# Design review: an antibody Fv against acyl carrier protein

The target is acyl carrier protein from Cytophagales.

Target sequence: MYNKVVISVLQNVLSTHQKELTSKTDFKSLGATAAELNWVLFETEQRLHIQLPEVAITQDSTIKDLLKTVVVSYPV

Starting Fv, numbered sequentially along each chain: VH: EVQLVQSGPELKKPGASVKVSCKASGYTFTDYDMNWVRQAPGQGLEWMGWILTRIGKPTYADDFKGRFVFSLDTSVSTAYLQISSLKAEDTAVYYCERDDKTSNWGQGTLVTVSS VL: DIQVTQSPSSLSASVGDRVTITCITSTDVLSELNWYQQKPGKVPKLLISGASKLQPGVPSRFSGSGSGTDFTLTISSLQPEDVATYYCLQDTSLIWTFGQGTKVEIK

Folding the sequences together gives this model.
Amino acid sequence: MYNKVVISVLQNVLSTHQKELTSKTDFKSLGATAAELNWVLFETEQRLHIQLPEVAITQDSTIKDLLKTVVVSYPV
Amino acid sequence: EVQLVQSGPELKKPGASVKVSCKASGYTFTDYDMNWVRQAPGQGLEWMGWILTRIGKPTYADDFKGRFVFSLDTSVSTAYLQISSLKAEDTAVYYCERDDKTSNWGQGTLVTVSS
Amino acid sequence: DIQVTQSPSSLSASVGDRVTITCITSTDVLSELNWYQQKPGKVPKLLISGASKLQPGVPSRFSGSGSGTDFTLTISSLQPEDVATYYCLQDTSLIWTFGQGTKVEIK
């Protein structure tokens, strides 16, 4: 469930959703700007009703890193 | 060079506990998360879960929620798997694996549970 | 959870034969399917990542193809040293799923 939300946020915020999205792709290689990445994080928090930890997600982070951060912020 | 060196084989009785260690070297321990994988004799690979090495929070596969506990000691770059209330069906080789693009595995730790 | 069905469970072939192993996933995993080789008493060795990316040092007779739900590992000309059990792994989500394995033997 939350994986689909994160993927949807990525596709909506990043104008280059034609590019291949894999869990191992870093945000820099997707062409994400720092502002776009901040927008991705904000939208993810809003749609999932979570607060992401202060662990930095940067342009060198991967989609997998974001998903793992979401999991630990969405405890079950 | 990246290395994951696991503790030696264990022979245990049912009901006991065991703690398997996985010592990492050749990289910054907290930069990569750690997977645990089980393989019973003659059987396939089973993913047990992972632990976020930066914050010490584990996630377990459904079949491993309970008696299985992942932990860390970052001061010695070591991940641990603890199994409590051992059963004969826990007899297996247990692998640690660094979660990255290059697939670095520990050598495996045989845990044998026998009366 | 994502289910992974690997087939066949075992096969026996002659040296030089083309060998094909398939994995089918219950949901779209894009290209996030990996292939491992495991020889008896050894740790698993990554052969192919991302469905088709051959790892360094892996012989070119190994290839992977597929995307979405249907994936194939091919050995174009089976060699004696290829006797092993092969596993696929989906890792698109935070939950890893291994196929049950395919044991490859020489006739």
């Amino acid at each position: 469930m939350y994986n689909k939300v994160v993927i949807s946020v990525l596709q909506n915020v990043l104008s280059t959703h034609q590019k291949e999205l894999t869990s191992k792709t870093d945000f820099k290689s997707l062409g994400a700007t720092a502002a776009e990445l901040n927008w991705v994080l904000f939208e993810t928090e809003q749609r999932l009703h979570i607060q992401l930890p202060e662990v930095a997600i940067t342009q060198d982070s991967t989609i997998k890193d974001l998903l793992k951060t979401v999991v630990v912020s969405y405890p079950v | 060079e990246v290395q994951l060196v696991q503790s030696g084989p264990e022979l245990k009785k049912p009901g006991a506990s065991v703690k398997v260690s996985c010592k990492a070297s050749g990289y910054t321990f907290t930069d990569y998360d750690m997977n645990w994988v089980r393989q019973a004799p003659g059987q396939g690979l089973e993913w047990m879960g992972w632990i976020l090495t930066r914050i010490g929070k584990p996630t377990y596969a459904d079949d491993f929620k309970g008696r299985f506990v992942f932990s860390l000691d970052t001061s010695v770059s070591t991940a641990y798997l603890q199994i409590s209330s051992l059963k004969a069906e826990d007899t297996a080789v247990y692998y640690c694996e660094r979660d990255d693009k290059t697939s670095n595995w520990g050598q495996g730790t045989l845990v044998t549970v026998s009366s | 959870d994502i289910q992974v069905t690997q087939s066949p469970s075992s096969l026996s072939a002659s040296v030089g034969d083309r060998v094909t192993i398939t994995c089918i996933t219950s949901t779209d995993v894009l290209s996030e399917l990996n292939w491992y080789q495991q020889k008896p008493g050894k740790v698993p060795k990554l052969l192919i990542s991302g469905a088709s990316k051959l790892q360094p040092g892996v012989p070119s007779r190994f290839s992977g193809s597929g995307s979405g739900t249907d994936f194939t590992l091919t050995i174009s000309s089976l060699q004696p040293e290829d006797v092993a059990t092969y596993y696929c792994l989906q890792d698109t989500s935070l939950i890893w799923t291994f196929g049950q394995g395919t044991k490859v033997e020489i006739k």

Every structure and outcome here is a computed prediction, and binding has not been measured.

## Heavy-chain Arg54 to Leu and Asp99 to Pro; light-chain Ser31 to Lys

In the starting design, heavy-chain Asp99 forms salt bridges with target Lys64 and Lys68, heavy-chain Arg54 grazes target Val55, and light-chain Ser31 has no stable contact. With these mutations, binding is expected to decrease relative to the parent, meaning the best design so far.

The variant cannot be placed reliably on the target, so its contacts are unknown. Each mutation alters charge, and any could be responsible.

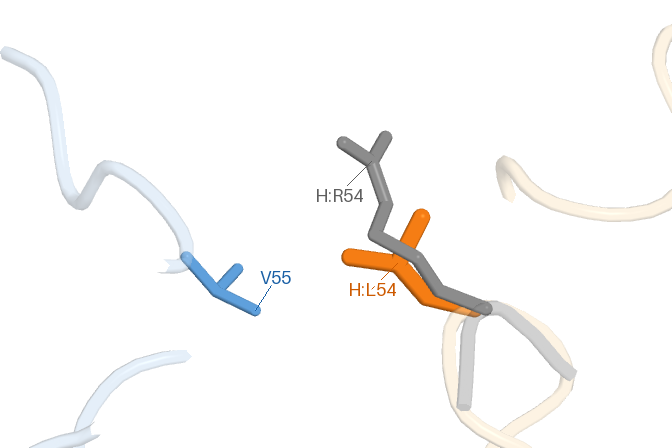
Heavy-chain Arg54 to Leu, overlaid on the parent's pose near target Val55, with the old side chain gray, the new one orange and target residues blue. Each close-up shows one of several predicted models, with close polar atoms joined by dashes; the text goes by what most predictions agree on, which may be fewer bonds.

## Light-chain Ser31 to Pro and Ser93 to Asn

Neither serine makes a steady contact with the target. With both replaced, the Fv is predicted to be a looser partner.

No dependable complex emerges, and the parent's contacts do not explain the loss. The mutations may act through the shapes of CDR-L1 and CDR-L3.

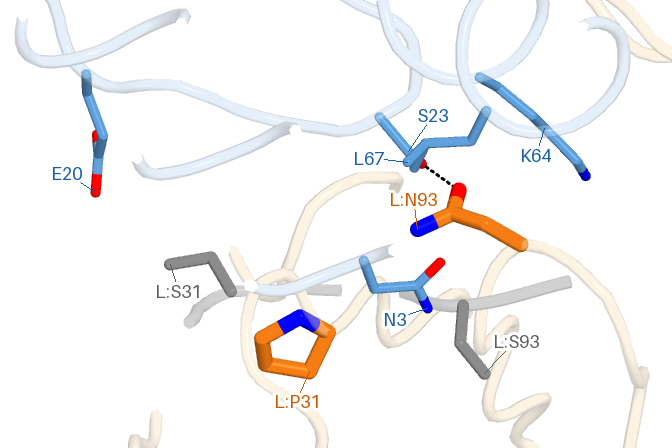
Light-chain Ser31 to Pro and Ser93 to Asn, with target Asn3, Ser23 and Lys64.

## Heavy-chain Asp33 to Tyr and Asp99 to Gln; light-chain Leu94 to Phe

Both heavy-chain aspartates pair with target Lys68, and Asp99 also with target Lys64. Light-chain Leu94 rests against target Leu67, Lys68 and Val71. The variant's predicted affinity comes out behind the parent's.

Its binding geometry is unresolved. Removing both acids beside target Lys68 plausibly leaves that charge uncompensated, which could mask any effect of the phenylalanine.

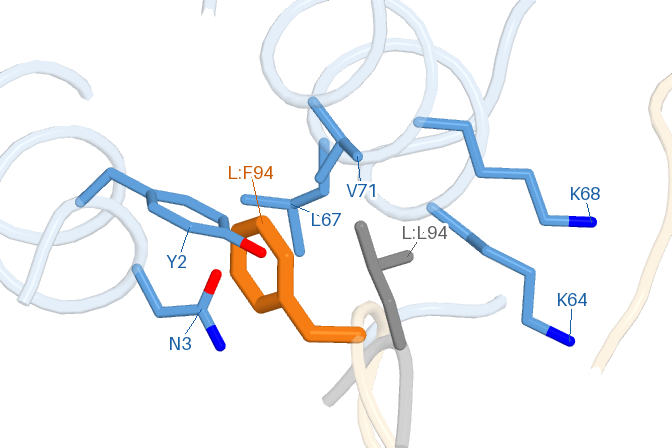
Light-chain Leu94 to Phe, overlaid on the parent's pose near target Tyr2, Leu67, Lys68 and Val71.

## Heavy-chain Asp99 to Glu; light-chain Glu32 to His

Heavy-chain Asp99 bridges target Lys64 and Lys68. Light-chain Glu32 pairs with target Lys24 and hydrogen-bonds to the side chain and backbone of target Ser23. Judged against the parent, these mutations diminish predicted binding.

The new contacts are uncertain. Glutamate preserves the heavy-chain charge, so the likelier cause is the histidine, which cannot form a salt bridge with lysine.

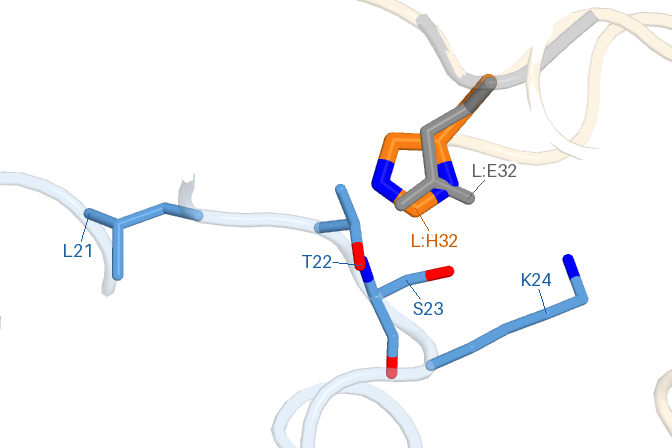
Light-chain Glu32 to His, overlaid on the parent's pose beside target Ser23 and Lys24.

## Heavy-chain Leu52 to Met; light-chain Glu32 to His

Heavy-chain Leu52 lies against target Lys68 and Val72, while light-chain Glu32 holds target Ser23 and Lys24. Binding is expected to fall below the parent's.

The model settles on no clear arrangement. Histidine has now accompanied a loss with different partner mutations, which suggests that light-chain position 32 prefers an acid.

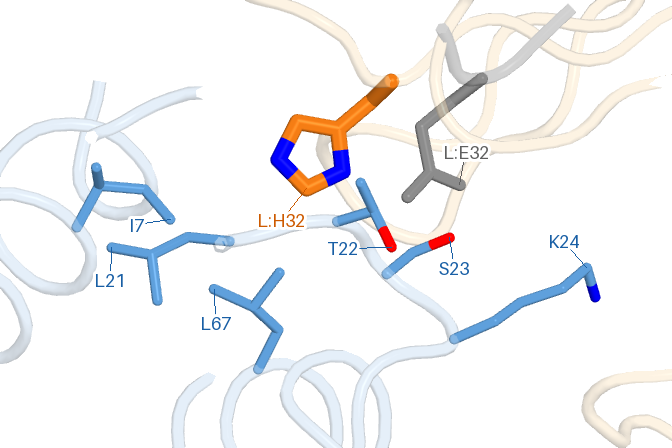
Light-chain Glu32 to His, with target Thr22, Ser23 and Lys24.

## Heavy-chain Arg54 to Gly; light-chain Ser93 to Ala

Heavy-chain Arg54 only brushes target Val55, and light-chain Ser93 has no consistent partner. The target is predicted to hold this variant more loosely than the parent.

Its placement is uncertain, and such sparse contacts offer little explanation. Glycine may make CDR-H2 too flexible.

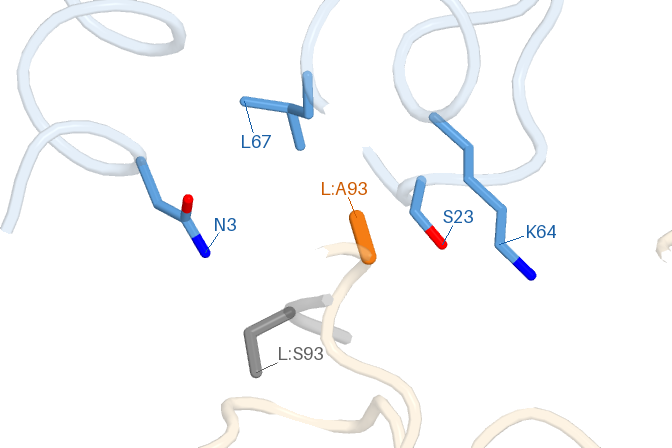
Light-chain Ser93 to Ala, with target Asn3, Ser23, Lys64 and Leu67.

## Heavy-chain Asp33 to Thr and Leu52 to Arg

Both residues meet target Lys68: Asp33 through a salt bridge, and Leu52 through packing that extends to target Val72. In computed affinity, the variant trails the parent.

There is no trustworthy pose to inspect. Removing an acid and adding a positive charge beside a lysine probably turns attraction into repulsion.

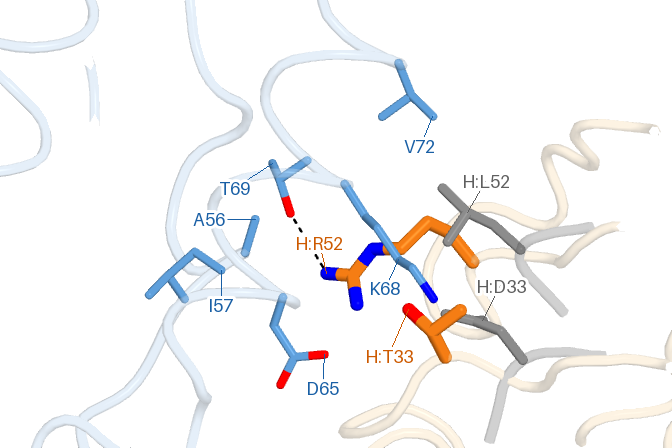
Heavy-chain Asp33 to Thr and Leu52 to Arg, with target Asp65, Lys68 and Val72.

## Heavy-chain Ile55 to Leu and Pro58 to Ala; light-chain Leu94 to Tyr

Heavy-chain Ile55 sits against target Val72, heavy-chain Pro58 has no steady contact, and light-chain Leu94 covers target Leu67, Lys68 and Val71. Together the mutations improve predicted binding, and this variant becomes the parent.

Light-chain Tyr94 keeps target Lys68 and Val71 and exchanges Leu67 for Tyr2. Heavy-chain Leu55 and Ala58 only skim target Val72, with Leu55 also just reaching target Pro53. The aromatic ring's longer reach is a plausible source of the gain, although a reshaped CDR-H2 could contribute.

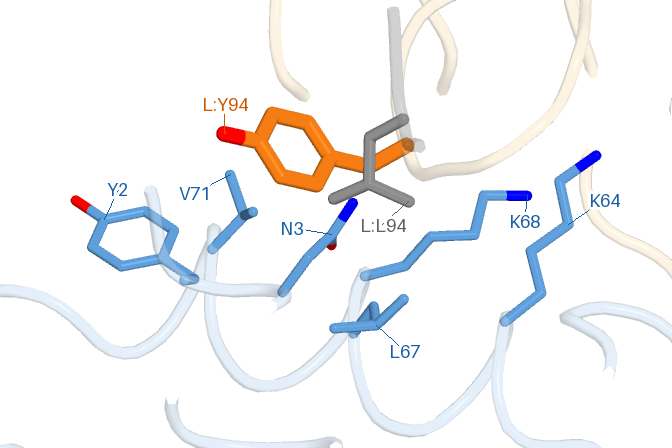
Light-chain Leu94 to Tyr, with target Tyr2, Leu67, Lys68 and Val71.

## Heavy-chain Asp33 to Trp; light-chain Tyr94 to Trp

In the new parent, heavy-chain Asp33 pairs with target Lys68 despite lying near the like-charged target Asp65. Light-chain Tyr94 contacts target Tyr2, Lys68 and Val71. Binding is expected to drop sharply.

Neither tryptophan can be located with confidence. The missing salt bridge and added bulk probably outweigh any relief of repulsion between the acids.

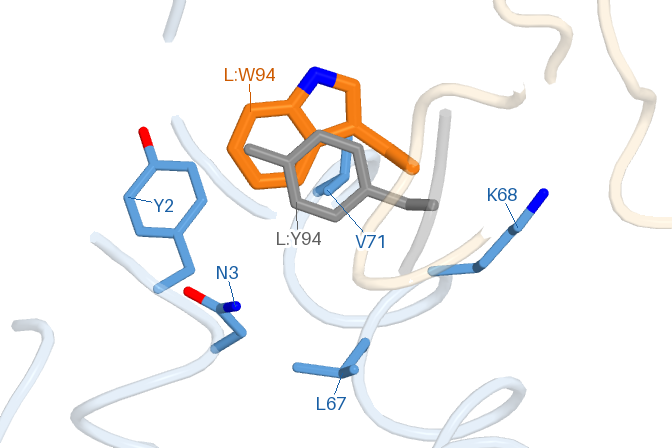
Light-chain Tyr94 to Trp, with target Tyr2, Lys68 and Val71.

## Heavy-chain Leu52 to Ile and Asp99 to Met; light-chain Asp91 to Glu

Heavy-chain Leu52 touches target Lys68 and Val72, heavy-chain Asp99 pairs with target Lys64 and Lys68, and light-chain Asp91 pairs with target Lys24. The mutated Fv is modelled as a far looser partner than the parent.

Without a reliable complex, the cause stays open. Methionine removes a charge, but even the conservative mutations alter branching or reach and could spoil a close fit.

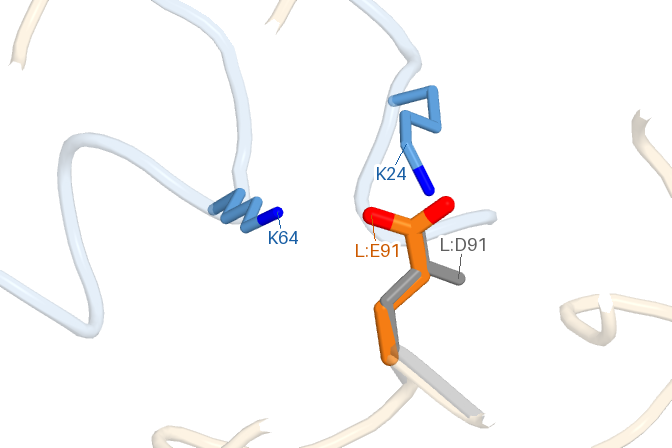
Light-chain Asp91 to Glu, overlaid on the parent's pose near target Lys24 and Lys64.

## Heavy-chain Asp33 to Ala and Leu55 to Thr

Asp33 forms its salt bridge with target Lys68, while Leu55 lightly touches target Pro53 and Val72. Predicted affinity comes out far behind the parent's.

The new interface is undefined. Both small and large replacements for heavy-chain Asp33 have now accompanied losses, pointing to its charge as the likely requirement.

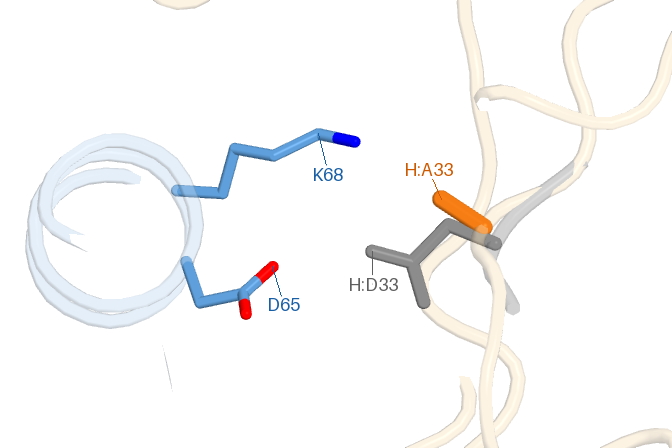
Heavy-chain Asp33 to Ala, overlaid on the parent's pose beside target Asp65 and Lys68.

## Heavy-chain Leu55 to Thr; light-chain Tyr94 to Leu

Heavy-chain Leu55 grazes target Pro53 and Val72. Light-chain Tyr94, returned here to its starting identity, lies against target Tyr2, Lys68 and Val71. Compared with the parent, the pair greatly diminishes computed binding.

No convincing pose results. Leucine presumably gives up the reach to target Tyr2, while the more polar threonine may suit its nonpolar neighbours poorly.

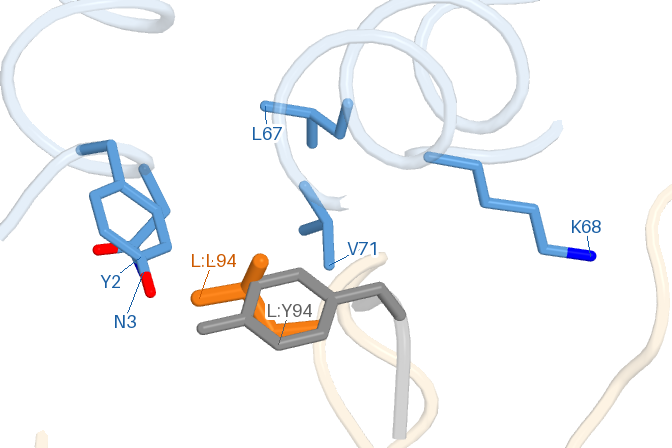
Light-chain Tyr94 to Leu, with target Tyr2, Leu67, Lys68 and Val71.

## Light-chain Glu32 to Gln and Tyr94 to Met

Glu32 lies along target Thr22 and Ser23, hydrogen-bonds to the latter and pairs with target Lys24. Tyr94 meets target Tyr2, Lys68 and Val71. Binding is expected to weaken relative to the parent.

The variant's contacts cannot be assigned. Glutamine can still hydrogen-bond and methionine can still pack, so the loss may reflect the missing charge, the missing ring or both.

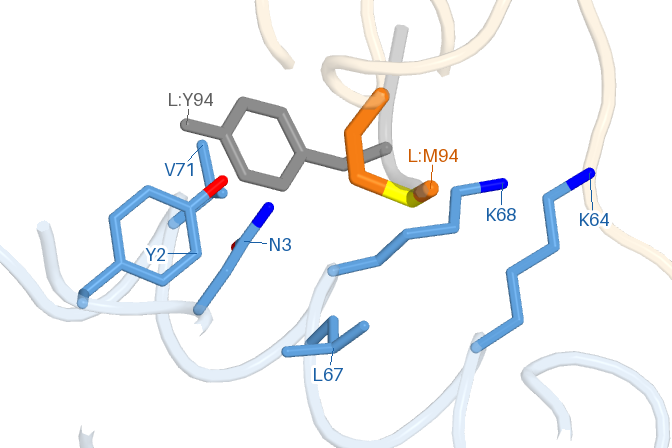
Light-chain Tyr94 to Met, with target Tyr2, Lys68 and Val71.

## Heavy-chain Lys57 to Trp; light-chain Glu32 to Gln

Heavy-chain Lys57 leans on target Val72, and light-chain Glu32 engages the target loop from Thr22 to Lys24. With these mutations, the Fv is predicted to be a much looser partner.

Its position on the target is unclear. Neutralizing the glutamate is again a suspect, and tryptophan may be too bulky to replace a flexible lysine beside target Val72.

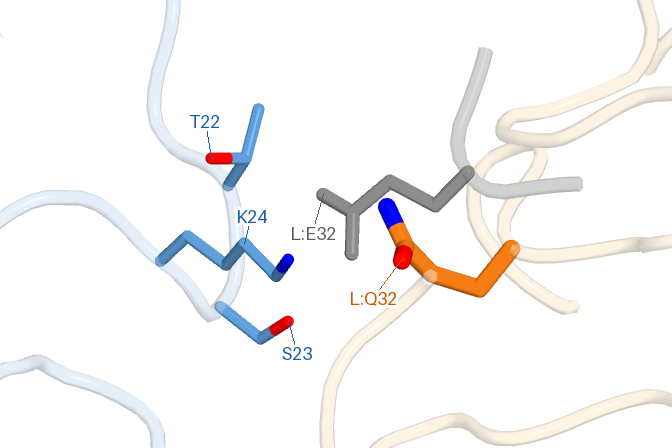
Light-chain Glu32 to Gln, with target Thr22, Ser23 and Lys24.

## Light-chain Thr92 to Asn and Ser93 to Gly

These CDR-L3 residues make only glancing contacts, Thr92 with target Ser23 and Ser93 with target Asn3 and Lys64. The variant's predicted affinity comes out far ahead, and it becomes the parent.

The new residues also touch lightly: Asn92 at target Met1, Asn3 and Leu67, and Gly93 at target Ser23, Lys64, Leu67 and Lys68. The larger changes lie elsewhere. Light-chain Val29 gains packing and a backbone hydrogen bond with target Asn3, and heavy-chain Lys101 settles against target Lys24.

Meanwhile, hydrogen bonds disappear between light-chain Glu32 and target Ser23, and between heavy-chain Arg54 and target Thr69. The pair probably lets the light chain reseat near the target's N-terminus, perhaps helped by glycine's small size and backbone freedom.

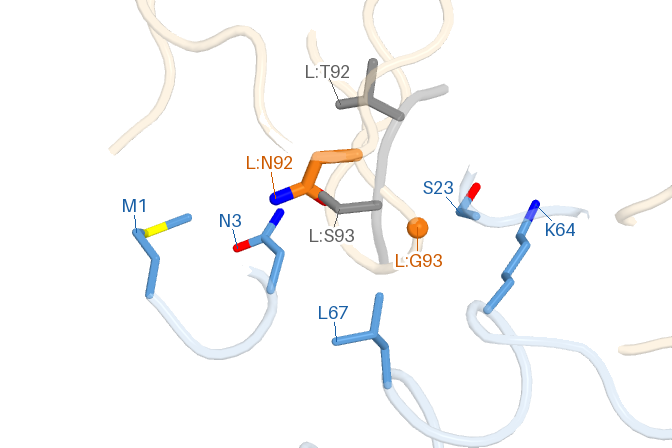
Light-chain Thr92 to Asn and Ser93 to Gly, with target Met1, Asn3, Ser23, Lys64 and Leu67.

## Light-chain Glu32 to Gly and Gly93 to Pro

Glu32 now meets target Lys24 through packing and a salt bridge, while Gly93 skims target Ser23, Lys64, Leu67 and Lys68. Judged against the parent, the mutations confer much weaker predicted binding.

Gly32 has no lasting contact. Pro93 rests on target Leu67, but light-chain Val29 loses its hold on target Asn3 and Lys4. The lost salt bridge and a stiffer CDR-L3 may both unseat CDR-L1.

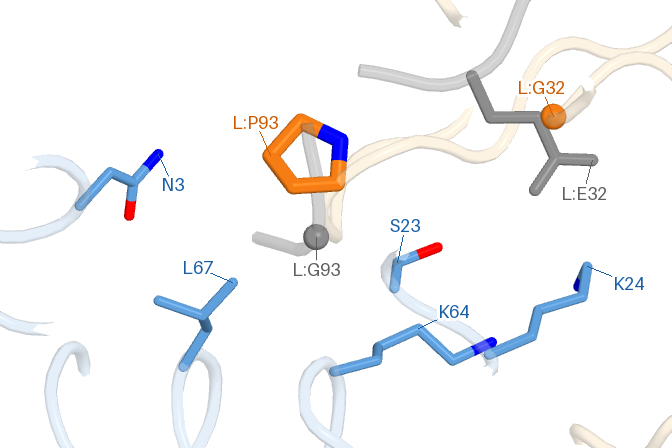
Light-chain Glu32 to Gly and Gly93 to Pro, with target Asn3, Lys24 and Leu67.

## Light-chain Asn92 to Val and Gly93 to Leu

Asn92 brushes target Met1, Asn3 and Leu67, and Gly93 sits just within reach of target Ser23, Lys64, Leu67 and Lys68. Binding is expected to decrease steeply from the parent's.

Val92 grazes target Ser23, and Leu93 presses against target Asn3. Light-chain Glu32 and Asp91 regain bonds to target Ser23 and Lys24, respectively, but light-chain Val29 leaves target Asn3 and heavy-chain Lys101 leaves target Lys24. The larger nonpolar residues seem to push the interface back toward its earlier arrangement.

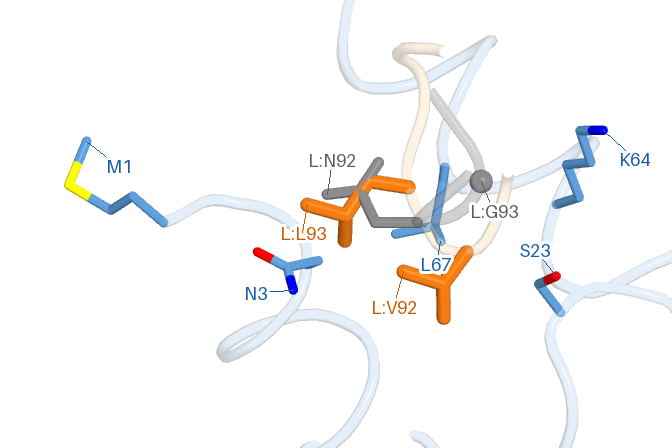
Light-chain Asn92 to Val and Gly93 to Leu, with target Met1, Asn3, Ser23 and Leu67.

## Heavy-chain Thr59 to Lys and Asp99 to Pro

Thr59 in CDR-H2 contacts target Val71, and Asp99 in CDR-H3 forms salt bridges with target Lys64 and Lys68. The mutated Fv is predicted to be a tighter partner, and both mutations are kept.

Lys59 stays against target Val71, while Pro99 scarcely reaches target Lys68. Light-chain Val29 and Leu30 gain packing against target Ile7 and Ile63, respectively. Heavy-chain Asp33 loses packing with target Lys68 but keeps the salt bridge, heavy-chain Lys101 leaves target Lys24, and light-chain Tyr94 loses a hydrogen bond to the backbone of target Tyr2.

The added hydrophobic contact may outweigh these losses, especially as other binder acids pair with target Lys64 and Lys68. Pro99 also appears in the weaker first variant, so either its effect depends on context or the accompanying mutations decide the outcomes.

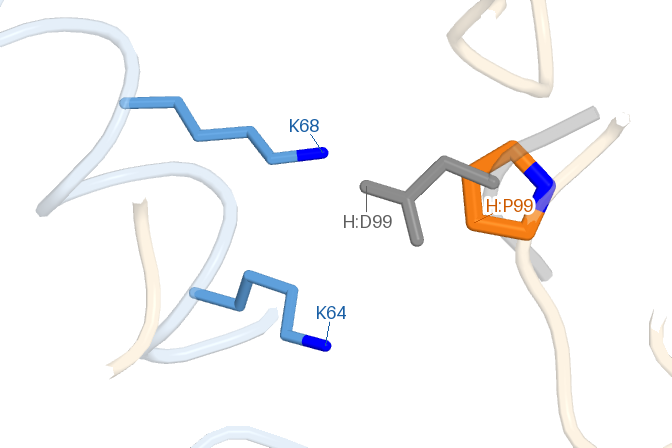
Heavy-chain Asp99 to Pro, with target Lys64 and Lys68.

## The resulting design

The last variant is the best overall, with a confidently modelled interface and far stronger predicted binding than the start. It carries heavy-chain Ile55 to Leu, Pro58 to Ala, Thr59 to Lys and Asp99 to Pro, with light-chain Thr92 to Asn, Ser93 to Gly and Leu94 to Tyr.

Final sequence: VH: EVQLVQSGPELKKPGASVKVSCKASGYTFTDYDMNWVRQAPGQGLEWMGWILTRLGKAKYADDFKGRFVFSLDTSVSTAYLQISSLKAEDTAVYYCERPDKTSNWGQGTLVTVSS VL: DIQVTQSPSSLSASVGDRVTITCITSTDVLSELNWYQQKPGKVPKLLISGASKLQPGVPSRFSGSGSGTDFTLTISSLQPEDVATYYCLQDNGYIWTFGQGTKVEIK

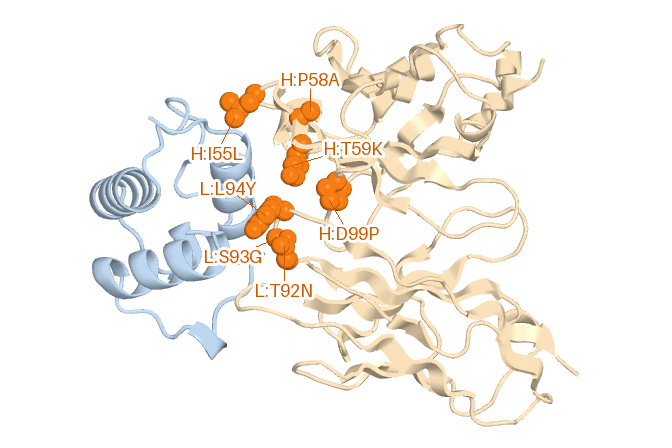
The whole final complex, with the target pale blue, the binder pale orange and side chains that differ from the start as orange spheres.

## What this target wants from a binder

No mutation is tested alone, so preferences at single positions are inferences. The predictions favor acids facing the target's lysines: heavy-chain Asp33 at Lys68, light-chain Glu32 at Lys24 and light-chain Asp91 at Lys64.

They also favor aromatic or aliphatic cover for the nonpolar surface. Heavy-chain Trp50, Leu52, Lys57 and Lys59 together cover target Val71 and Val72, and heavy-chain Leu55 meets target Pro53. Light-chain Tyr94 spans target Tyr2 and Val71, while light-chain Val29 and Leu30 cover the patch around target Ile7 and Ile63. Asparagine and glycine at light-chain positions 92 and 93 appear to support this seating, in which light-chain Val29 and Asn92 make backbone hydrogen bonds with target Asn3.

The predictions disfavor neutralizing heavy-chain Asp33 or light-chain Glu32, replacing light-chain Tyr94, and putting bulky or rigid residues at light-chain position 93. Some polar contacts appear expendable: the best design does without the salt bridges of heavy-chain Asp99 and the hydrogen bonds to target Ser23.